Mutations in a minibinder against an Acetobacterium DUF1659 protein

A strand tyrosine stood out as the aromatic landmark of the site on the target, a DUF1659 domain-containing protein from Acetobacterium. Near it lay a largely hydrophobic helix face and polar loops. All structures and outcomes here came from a prediction model rather than measurement, and real binding may differ.

Target sequence: MALTTNPLGKKMQLRSNHGMVGGKEKITARTYNDVRAAATDQDIYDVAQIIAGLQQPTLEEVIKHDLSLLLSV

Starting binder, 83 residues: MTPEQLKALLKALAEEDDEDGDDDGEFDVSGLSSDAVLKIYSAFKAIKKIMPPGASLKKMKEALRDIAEDDPELKEVVKKVLS

This is the structural model for those sequences.
Amino acid sequence: MALTTNPLGKKMQLRSNHGMVGGKEKITARTYNDVRAAATDQDIYDVAQIIAGLQQPTLEEVIKHDLSLLLSV
Amino acid sequence: MTPEQLKALLKALAEEDDEDGDDDGEFDVSGLSSDAVLKIYSAFKAIKKIMPPGASLKKMKEALRDIAEDDPELKEVVKKVLS
């Protein structure tokens, strides 16, 4: 029995602080579902920083989701 | 770089899709500053860098709208460009 692992792709989640809105800190989380499996962690982080730089919110966290299919062959 | 030069770069970036003259790579940059259009180009370029090869222009536009949702100024620019 041999188990194989087939990558399905990646997602990235950006958590950003928008500063004070109506007297409270506004924190958002946005998930980008269409990240190619070949994208490196550096690629993901670089793109997350570019996205954050186009907006005013401060990027606080970048979370990678790495999805794989497990098959018994 | 002028807004029209940036529009041409945006169109070139979008043209990697195989579409039958249903061409949806037209962008409205009238009245926008070079800085505003440069932000759109930078966002598109970043999106394209991480998406799978052959990602549809529709999906790239959706991602651009998501990026702009958190910044009212950028949202208005994107709304005009993708109108």
């Amino acid at each position: 029995m041999a188990l194989t692992t087939n990558p399905l792709g990646k997602k990235m989640q950006l958590r950003s602080n928008h500063g004070m809105v109506g007297g409270k800190e506004k924190i958002t989380a946005r998930t980008y579902n269409d990240v190619r499996a070949a994208a490196t962690d550096q690629d993901i982080y670089d793109v997350a920083q570019i996205i954050a730089g186009l907006q005013q919110p401060t990027l606080e966290e970048v979370i990678k989701h790495d999805l794989s299919l497990l098959l018994s062959v | 770089m002028t807004p029209e030069q940036l529009k041409a770069l945006l169109k070139a970036l979008a043209e990697e899709d195989d579409e039958d003259g249903d061409d949806d790579g037209e962008f409205d940059v009238s009245g926008l500053s070079s800085d505003a259009v440069l932000k759109i180009y930078s966002a598109f370029k970043a999106i394209k860098k991480i998406m799978p090869p052959g990602a549809s222009l529709k999906k790239m536009k959706e991602a651009l709208r998501d990026i702009a949702e958190d910044d009212p100024e950028l949202k208005e620019v994107v709304k005009k460009v993708l109108s």

At the start, binder helix 2 ran along the target helix, and binder I50 nestled among target M12, V35 and V47 while making a main-chain hydrogen bond with target R36. From helix 3, binder I67 met target Y32, I51 and Q55. This design was the first baseline, the best so far, on which each variant was built and judged.

1. The binder with S42R, P52G and A55V was predicted to bind more avidly than the baseline. Binder S42 had rested on target L54, which arginine only grazed. In the binder loop, G52 gave up most of proline's contact with target D34 and R36, and V55 made no lasting contact. Binder I50, however, gained target D43 and I44, so a more flexible loop may have let it settle, though no mutation was isolated. All three were carried forward.

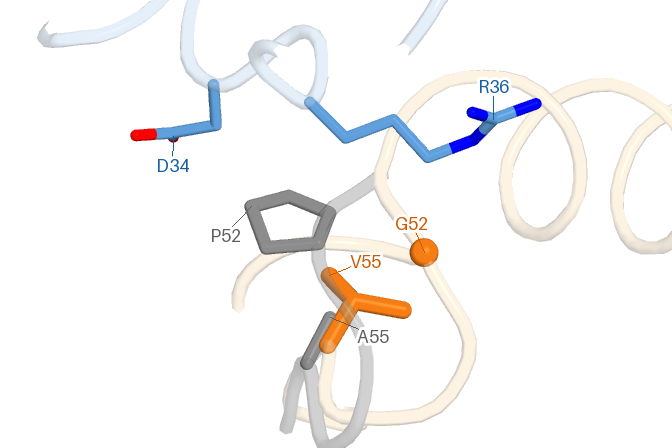
P52G and A55V near target D34 and R36, with old side chains gray, new ones orange and target residues blue. These views use one predicted model apiece and draw its polar contacts as dashes; the text goes by what most predictions agree on, which may be fewer bonds.

2. With I67H, predicted binding suffered badly. Isoleucine had lain against target Y32, I51 and Q55. Histidine stayed against the first two and hydrogen-bonded to target Y32, Q55 and the I51 backbone, while binder K49 lost target V47. The new bonds may not have repaid the burial of a polar ring in this setting. The baseline stood.

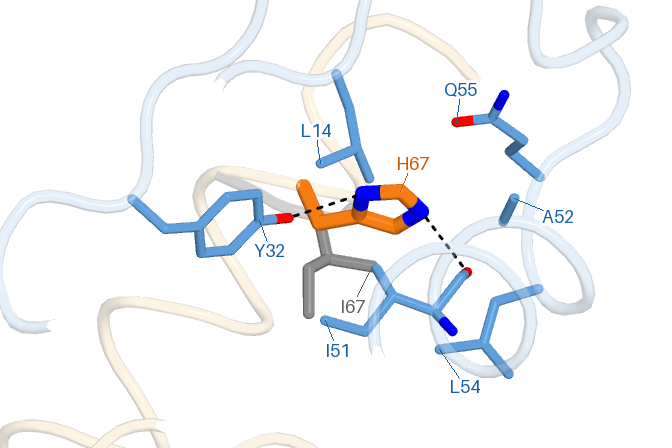
I67H among target L14, Y32, I51 and Q55.

3. For mutant I47L/A63I/I67H, computed binding was diminished. Binder L47 newly reached target I51, I63 pressed on target Y32 where alanine had only brushed it, and H67 again hydrogen-bonded to target Y32 and Q55. Binder K39 lost target L54 and binder I50 lost target M12, which perhaps offset those gains. None was kept.

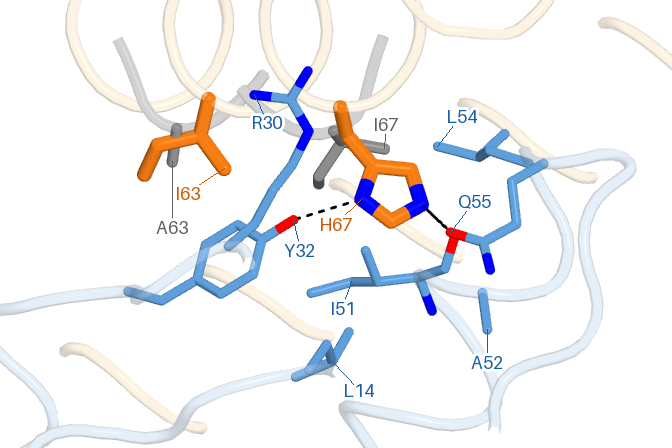
I67H and A63I with target R30, Y32, I51 and Q55.

4. A46G against the baseline gave a large predicted advantage to the baseline. Alanine in binder helix 2 had sat on target I50, whereas glycine merely skimmed target V47. Removing the methyl group probably cost both hydrophobic contact and helix stability, and alanine stayed.

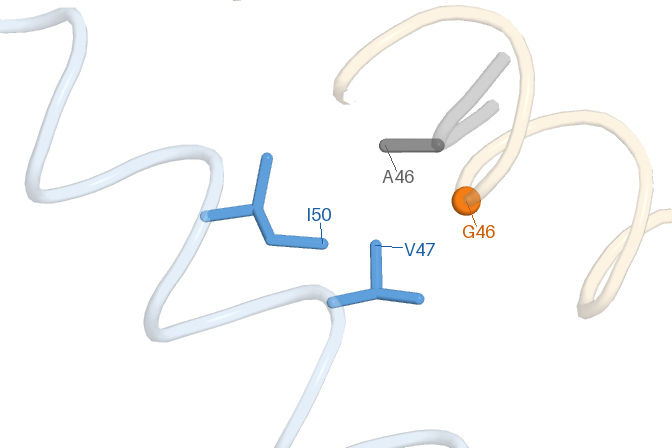
A46G beside target V47 and I50.

5. The E16A/Y41F/M51F/G52P variant showed reduced binding in the model. Binder positions 16 and 41 stayed off the interface. F51 extended methionine's contact with target D34 to M12, Y32 and V35, and P52 leaned on target R36. Binder I67, though, lost target Y32 and its backbone bond to target Q55, suggesting that one patch gained at another's expense. The set was dropped.

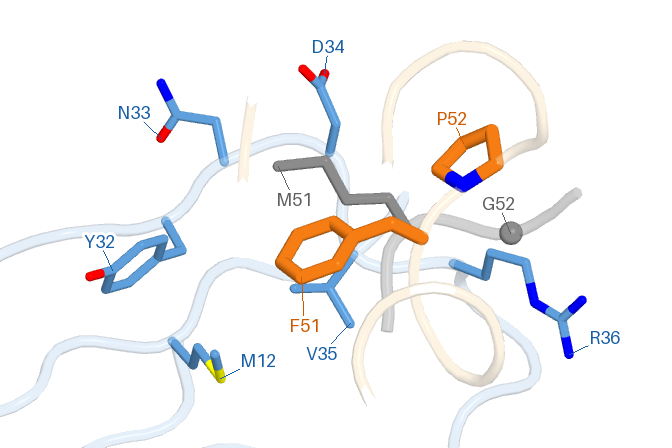
M51F and G52P with target M12, Y32, D34, V35 and R36.

6. Once A63Y, I67N and L74W were introduced, binding was expected to decrease. Binder Y63 and W74 firmed up faint contacts with target Y32 and L54 respectively, and Y63 bonded to the target N33 backbone. The smaller, polar N67 lost isoleucine's hold on target Y32, I51 and Q55, plausibly the greater effect. The baseline was retained.

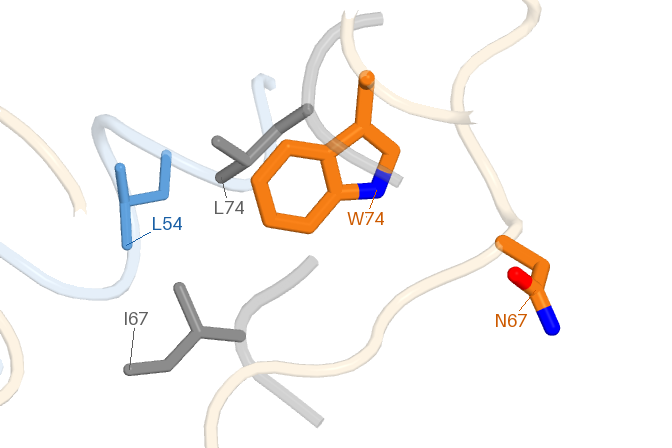
I67N and L74W with target L54, the old binder overlaid on the new pose.

7. The binder with K49M was predicted to bind about as avidly as the baseline. Like lysine, methionine lay on target V47 and bonded through its backbone to target R36. The positive charge therefore seemed dispensable in this baseline. The mutation was not adopted.

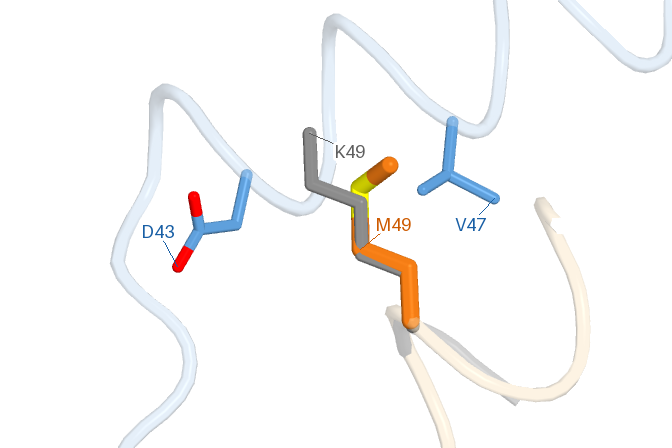
K49M near target D43 and V47.

8. With A63I alone, modelled binding suffered. Isoleucine made fuller contact with target Y32 than alanine had, and binder A46 and L74 gained target V47 and L54 respectively. Binder D70 lost a hydrogen bond to target T28, but the contacts did not clearly explain the decline. Alanine remained in the baseline.

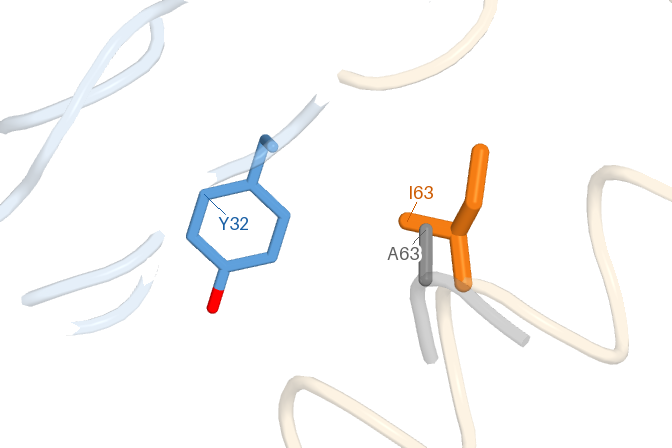
A63I beside target Y32.

9. For mutant I50V/D70N/K80E, predicted binding was sharply diminished, and the binder could not be placed reliably. Binder I50 had filled a pocket of target M12, V35, D43, I44 and V47, D70 had paired with target R30, and K80 had no stable contact. Shortening the pocket residue or removing the charge could have been responsible. All were discarded.

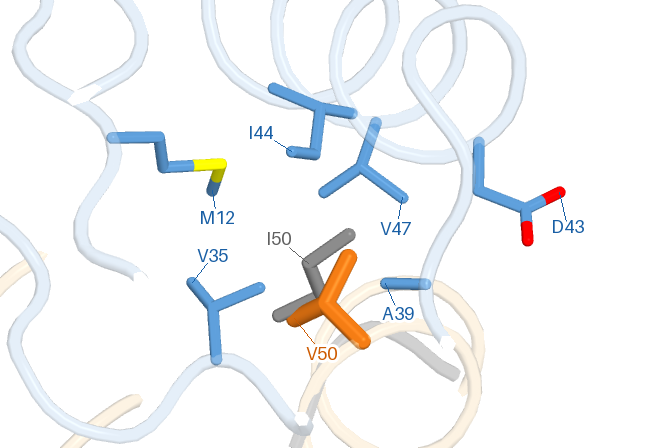
I50V with target M12, V35, A39, D43, I44 and V47.

10. K49M/M51Y/A63K/D71V against the baseline gave the baseline a wide computed advantage. Binder M49 kept lysine's contacts, Y51 added target V35 and a bond to the N33 backbone, and K63 formed a salt bridge with target D34. Binder V71 exchanged target Q56 for L54. Binder I50 lost target D43 and I44, and binder I67 lost target Y32, so looser central packing may have outweighed the additions. Nothing was carried forward.

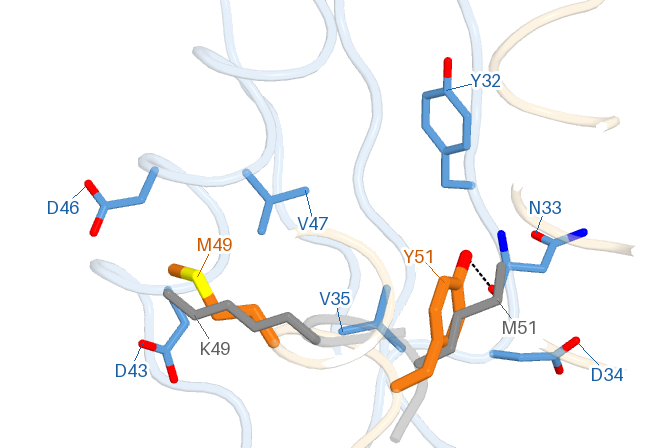
K49M and M51Y with target N33, D34, V35 and V47.

11. The I47L variant showed essentially unchanged predicted binding. Neither isomer held a lasting target contact here, which fit a neutral exchange of similar hydrophobic side chains. Binder I47 was retained.

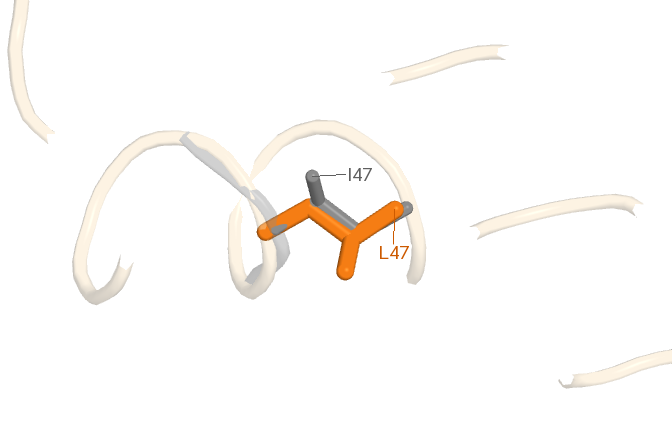
I47L, with no target residue near enough to draw.

12. Once P3L, S34P, A63I and I67H were combined, binding was expected to increase. Binder I63 settled against target Y32, while H67 reached target L14 as well as Y32 and I51 and hydrogen-bonded to target Y32 and Q55. Binder I40 and I47 gained target L54 and I51 respectively. A63I and I67H had fared poorly both alone and together with I47L, so L3 or P34, neither in steady contact with the target, may have helped indirectly by adjusting the binder helices. The contacts did not fully explain the reversal. All four entered the baseline.

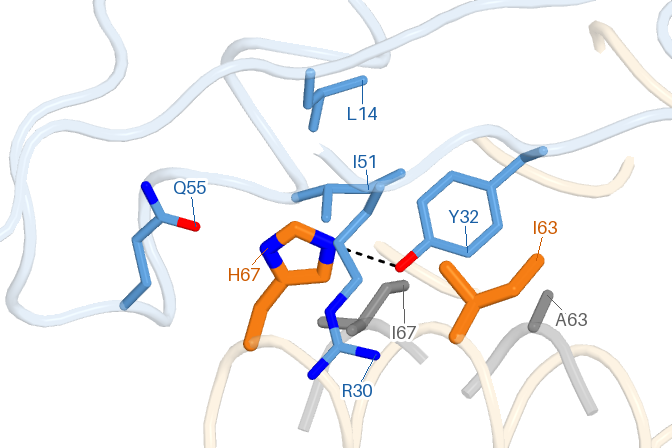
I67H and A63I with target L14, R30, Y32, I51 and Q55.

13. The binder with K39Y, K49H and D70Q was predicted to bind far less avidly than the baseline. Binder Y39 spread from target L54 onto target I50 and G53, and Q70 reached target P57. Binder H49 replaced the salt bridge that lysine had by then formed to target D43 with a hydrogen bond. Binder I50 lost target M12 and H67 lost target L14, possibly the costlier changes. The set was rejected.

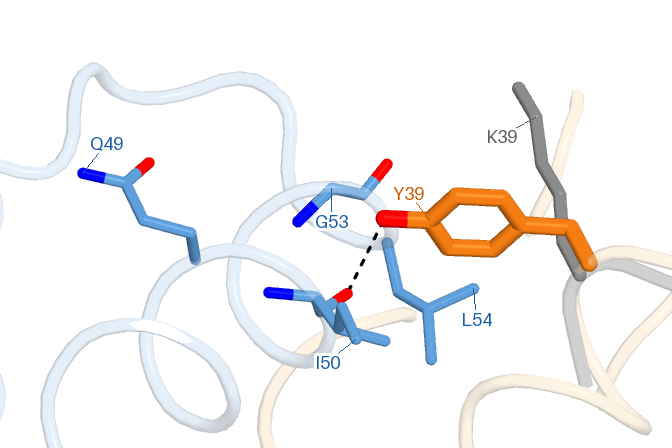
K39Y beside target Q49, I50, G53 and L54.

14. With D70T, predicted binding improved. In this baseline, binder D70 no longer paired with target R30 and only grazed target Q56. Threonine hydrogen-bonded to the Q56 backbone and rested on target P57, its hydroxyl and methyl groups apparently suiting that loop. Binder M51 also gained target V35, and H67 gained target R30. The mutation was kept.

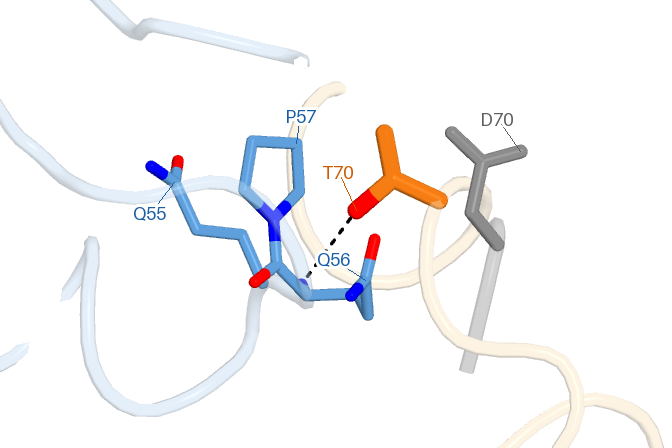
D70T near target Q55, Q56 and P57.

15. For mutant K39E/G52N/I63R/D66E, computed binding was greatly diminished. Binder N52 and R63 both engaged target D34, through hydrogen bonding and a salt bridge respectively. But position 63 left target Y32, E39 left target L54, and E66 lost aspartate's bonds to target R30 and Y32. The pose shifted and binder A46 came off the target helix, suggesting that the new polar links were a poor trade. The baseline stood.

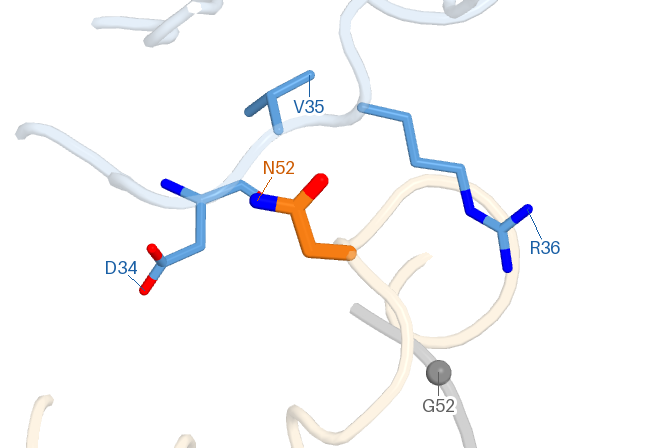
G52N with target D34, V35 and R36, the old binder overlaid on the new pose.

16. R42F against the baseline was roughly a tie in predicted binding. Arginine and phenylalanine each only brushed target I50, so this binder position seemed too peripheral for the swap to matter. Arginine stayed.

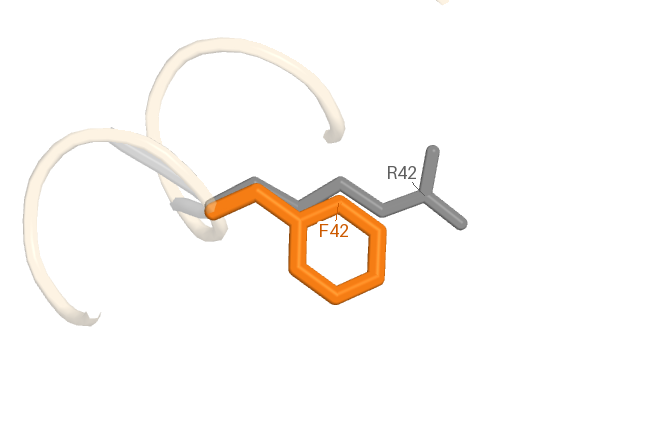
R42F, with no target residue within drawing range.

17. The R42W/A43K/K49R/I63K variant showed severely reduced binding in the model, with no dependable placement on the target. Binder R42 and A43 had bordered the target helix, K49 had paired with target D43, and I63 had covered target Y32. Lysines beside those nonpolar surfaces were plausible culprits, but there were no reliable new contacts to check. None was adopted.

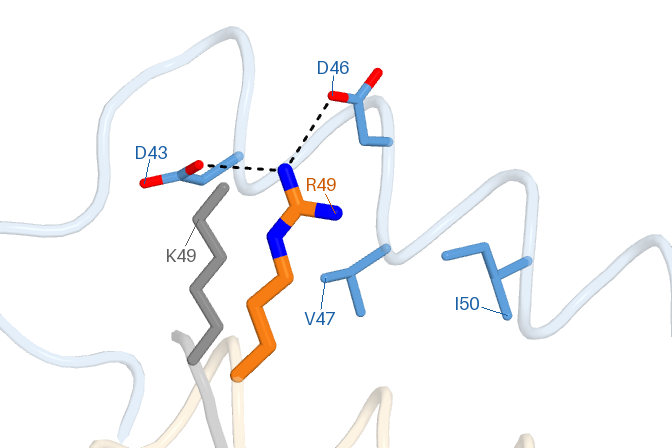
K49R with target D43, D46, V47 and I50.

18. Once A46Y, D66Q and T70V were made, binding was expected to fall steeply. Binder Y46 added target D46 to alanine's contacts, yet binder I47 and L64 lost target I51, as if the ring propped the helices apart. Binder Q66 lost the salt bridge to target R30, and V70 kept target P57 but lacked the hydroxyl to bond with the Q56 backbone. Any of these could have contributed, and all were dropped.

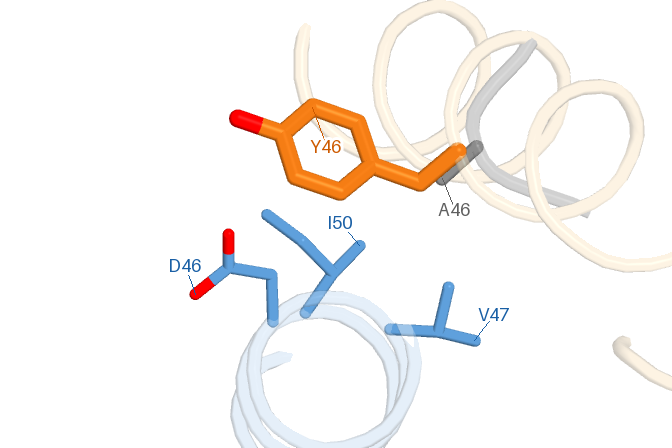
A46Y against target D46, V47 and I50.

19. The binder with R42K, A43L, I63V and D66S was predicted to bind much less avidly than the baseline. Binder K42 reached target L54, L43 remained marginal, and V63 still met target Y32. Binder S66 hydrogen-bonded to target R30 but lost the salt bridge and the bond to target Y32. That loss, or the withdrawal of binder I40, A46 and I47 from some of their partners on the target helix, may have explained the drop. The baseline was unchanged.

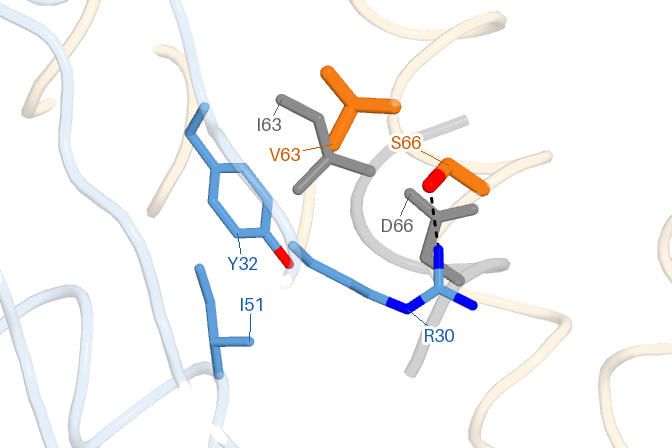
D66S and I63V with target R30, Y32 and I51.

The best design was variant 14, predicted to bind far better than the start. It carried P3L, S34P, S42R, P52G, A55V, A63I, I67H and D70T.

Final sequence: MTLEQLKALLKALAEEDDEDGDDDGEFDVSGLSPDAVLKIYRAFKAIKKIMGPGVSLKKMKEILRDHAETDPELKEVVKKVLS

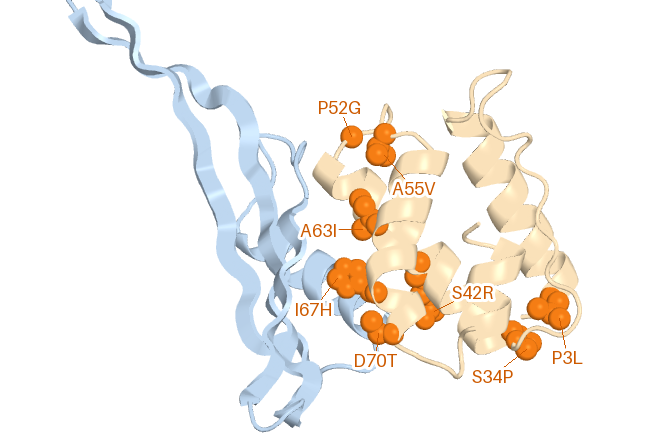
The whole final complex, with the target pale blue, the binder pale orange and side chains that differ from the start as orange spheres.

The predictions favored a close hydrophobic fit along binder helix 2. Isoleucine at binder position 50 sat among target M12, V35 and V47, the backbones of binder 49 and 50 bonded to target R36, and alanine at binder 46 fitted against target V47 and I50. Binder K39, I40, I47, L64 and L74 covered target I51 and L54. On helix 3, the favored set was isoleucine at 63 on target Y32, aspartate at 66 paired with target R30, histidine at 67 bonded to target Y32 and Q55, and threonine at 70 against target Q56 and P57. Binder I63 and H67 were favored only in the company of P3L and S34P.

The predictions disfavored glycine at binder 46. They also went against combinations that put a bulky ring there, shortened binder I50, placed a positive charge at binder 63 or replaced binder D66, although those changes were never isolated. Added contacts generally failed to raise predicted binding when they came with a looser fit at the target's hydrophobic helix face or Y32.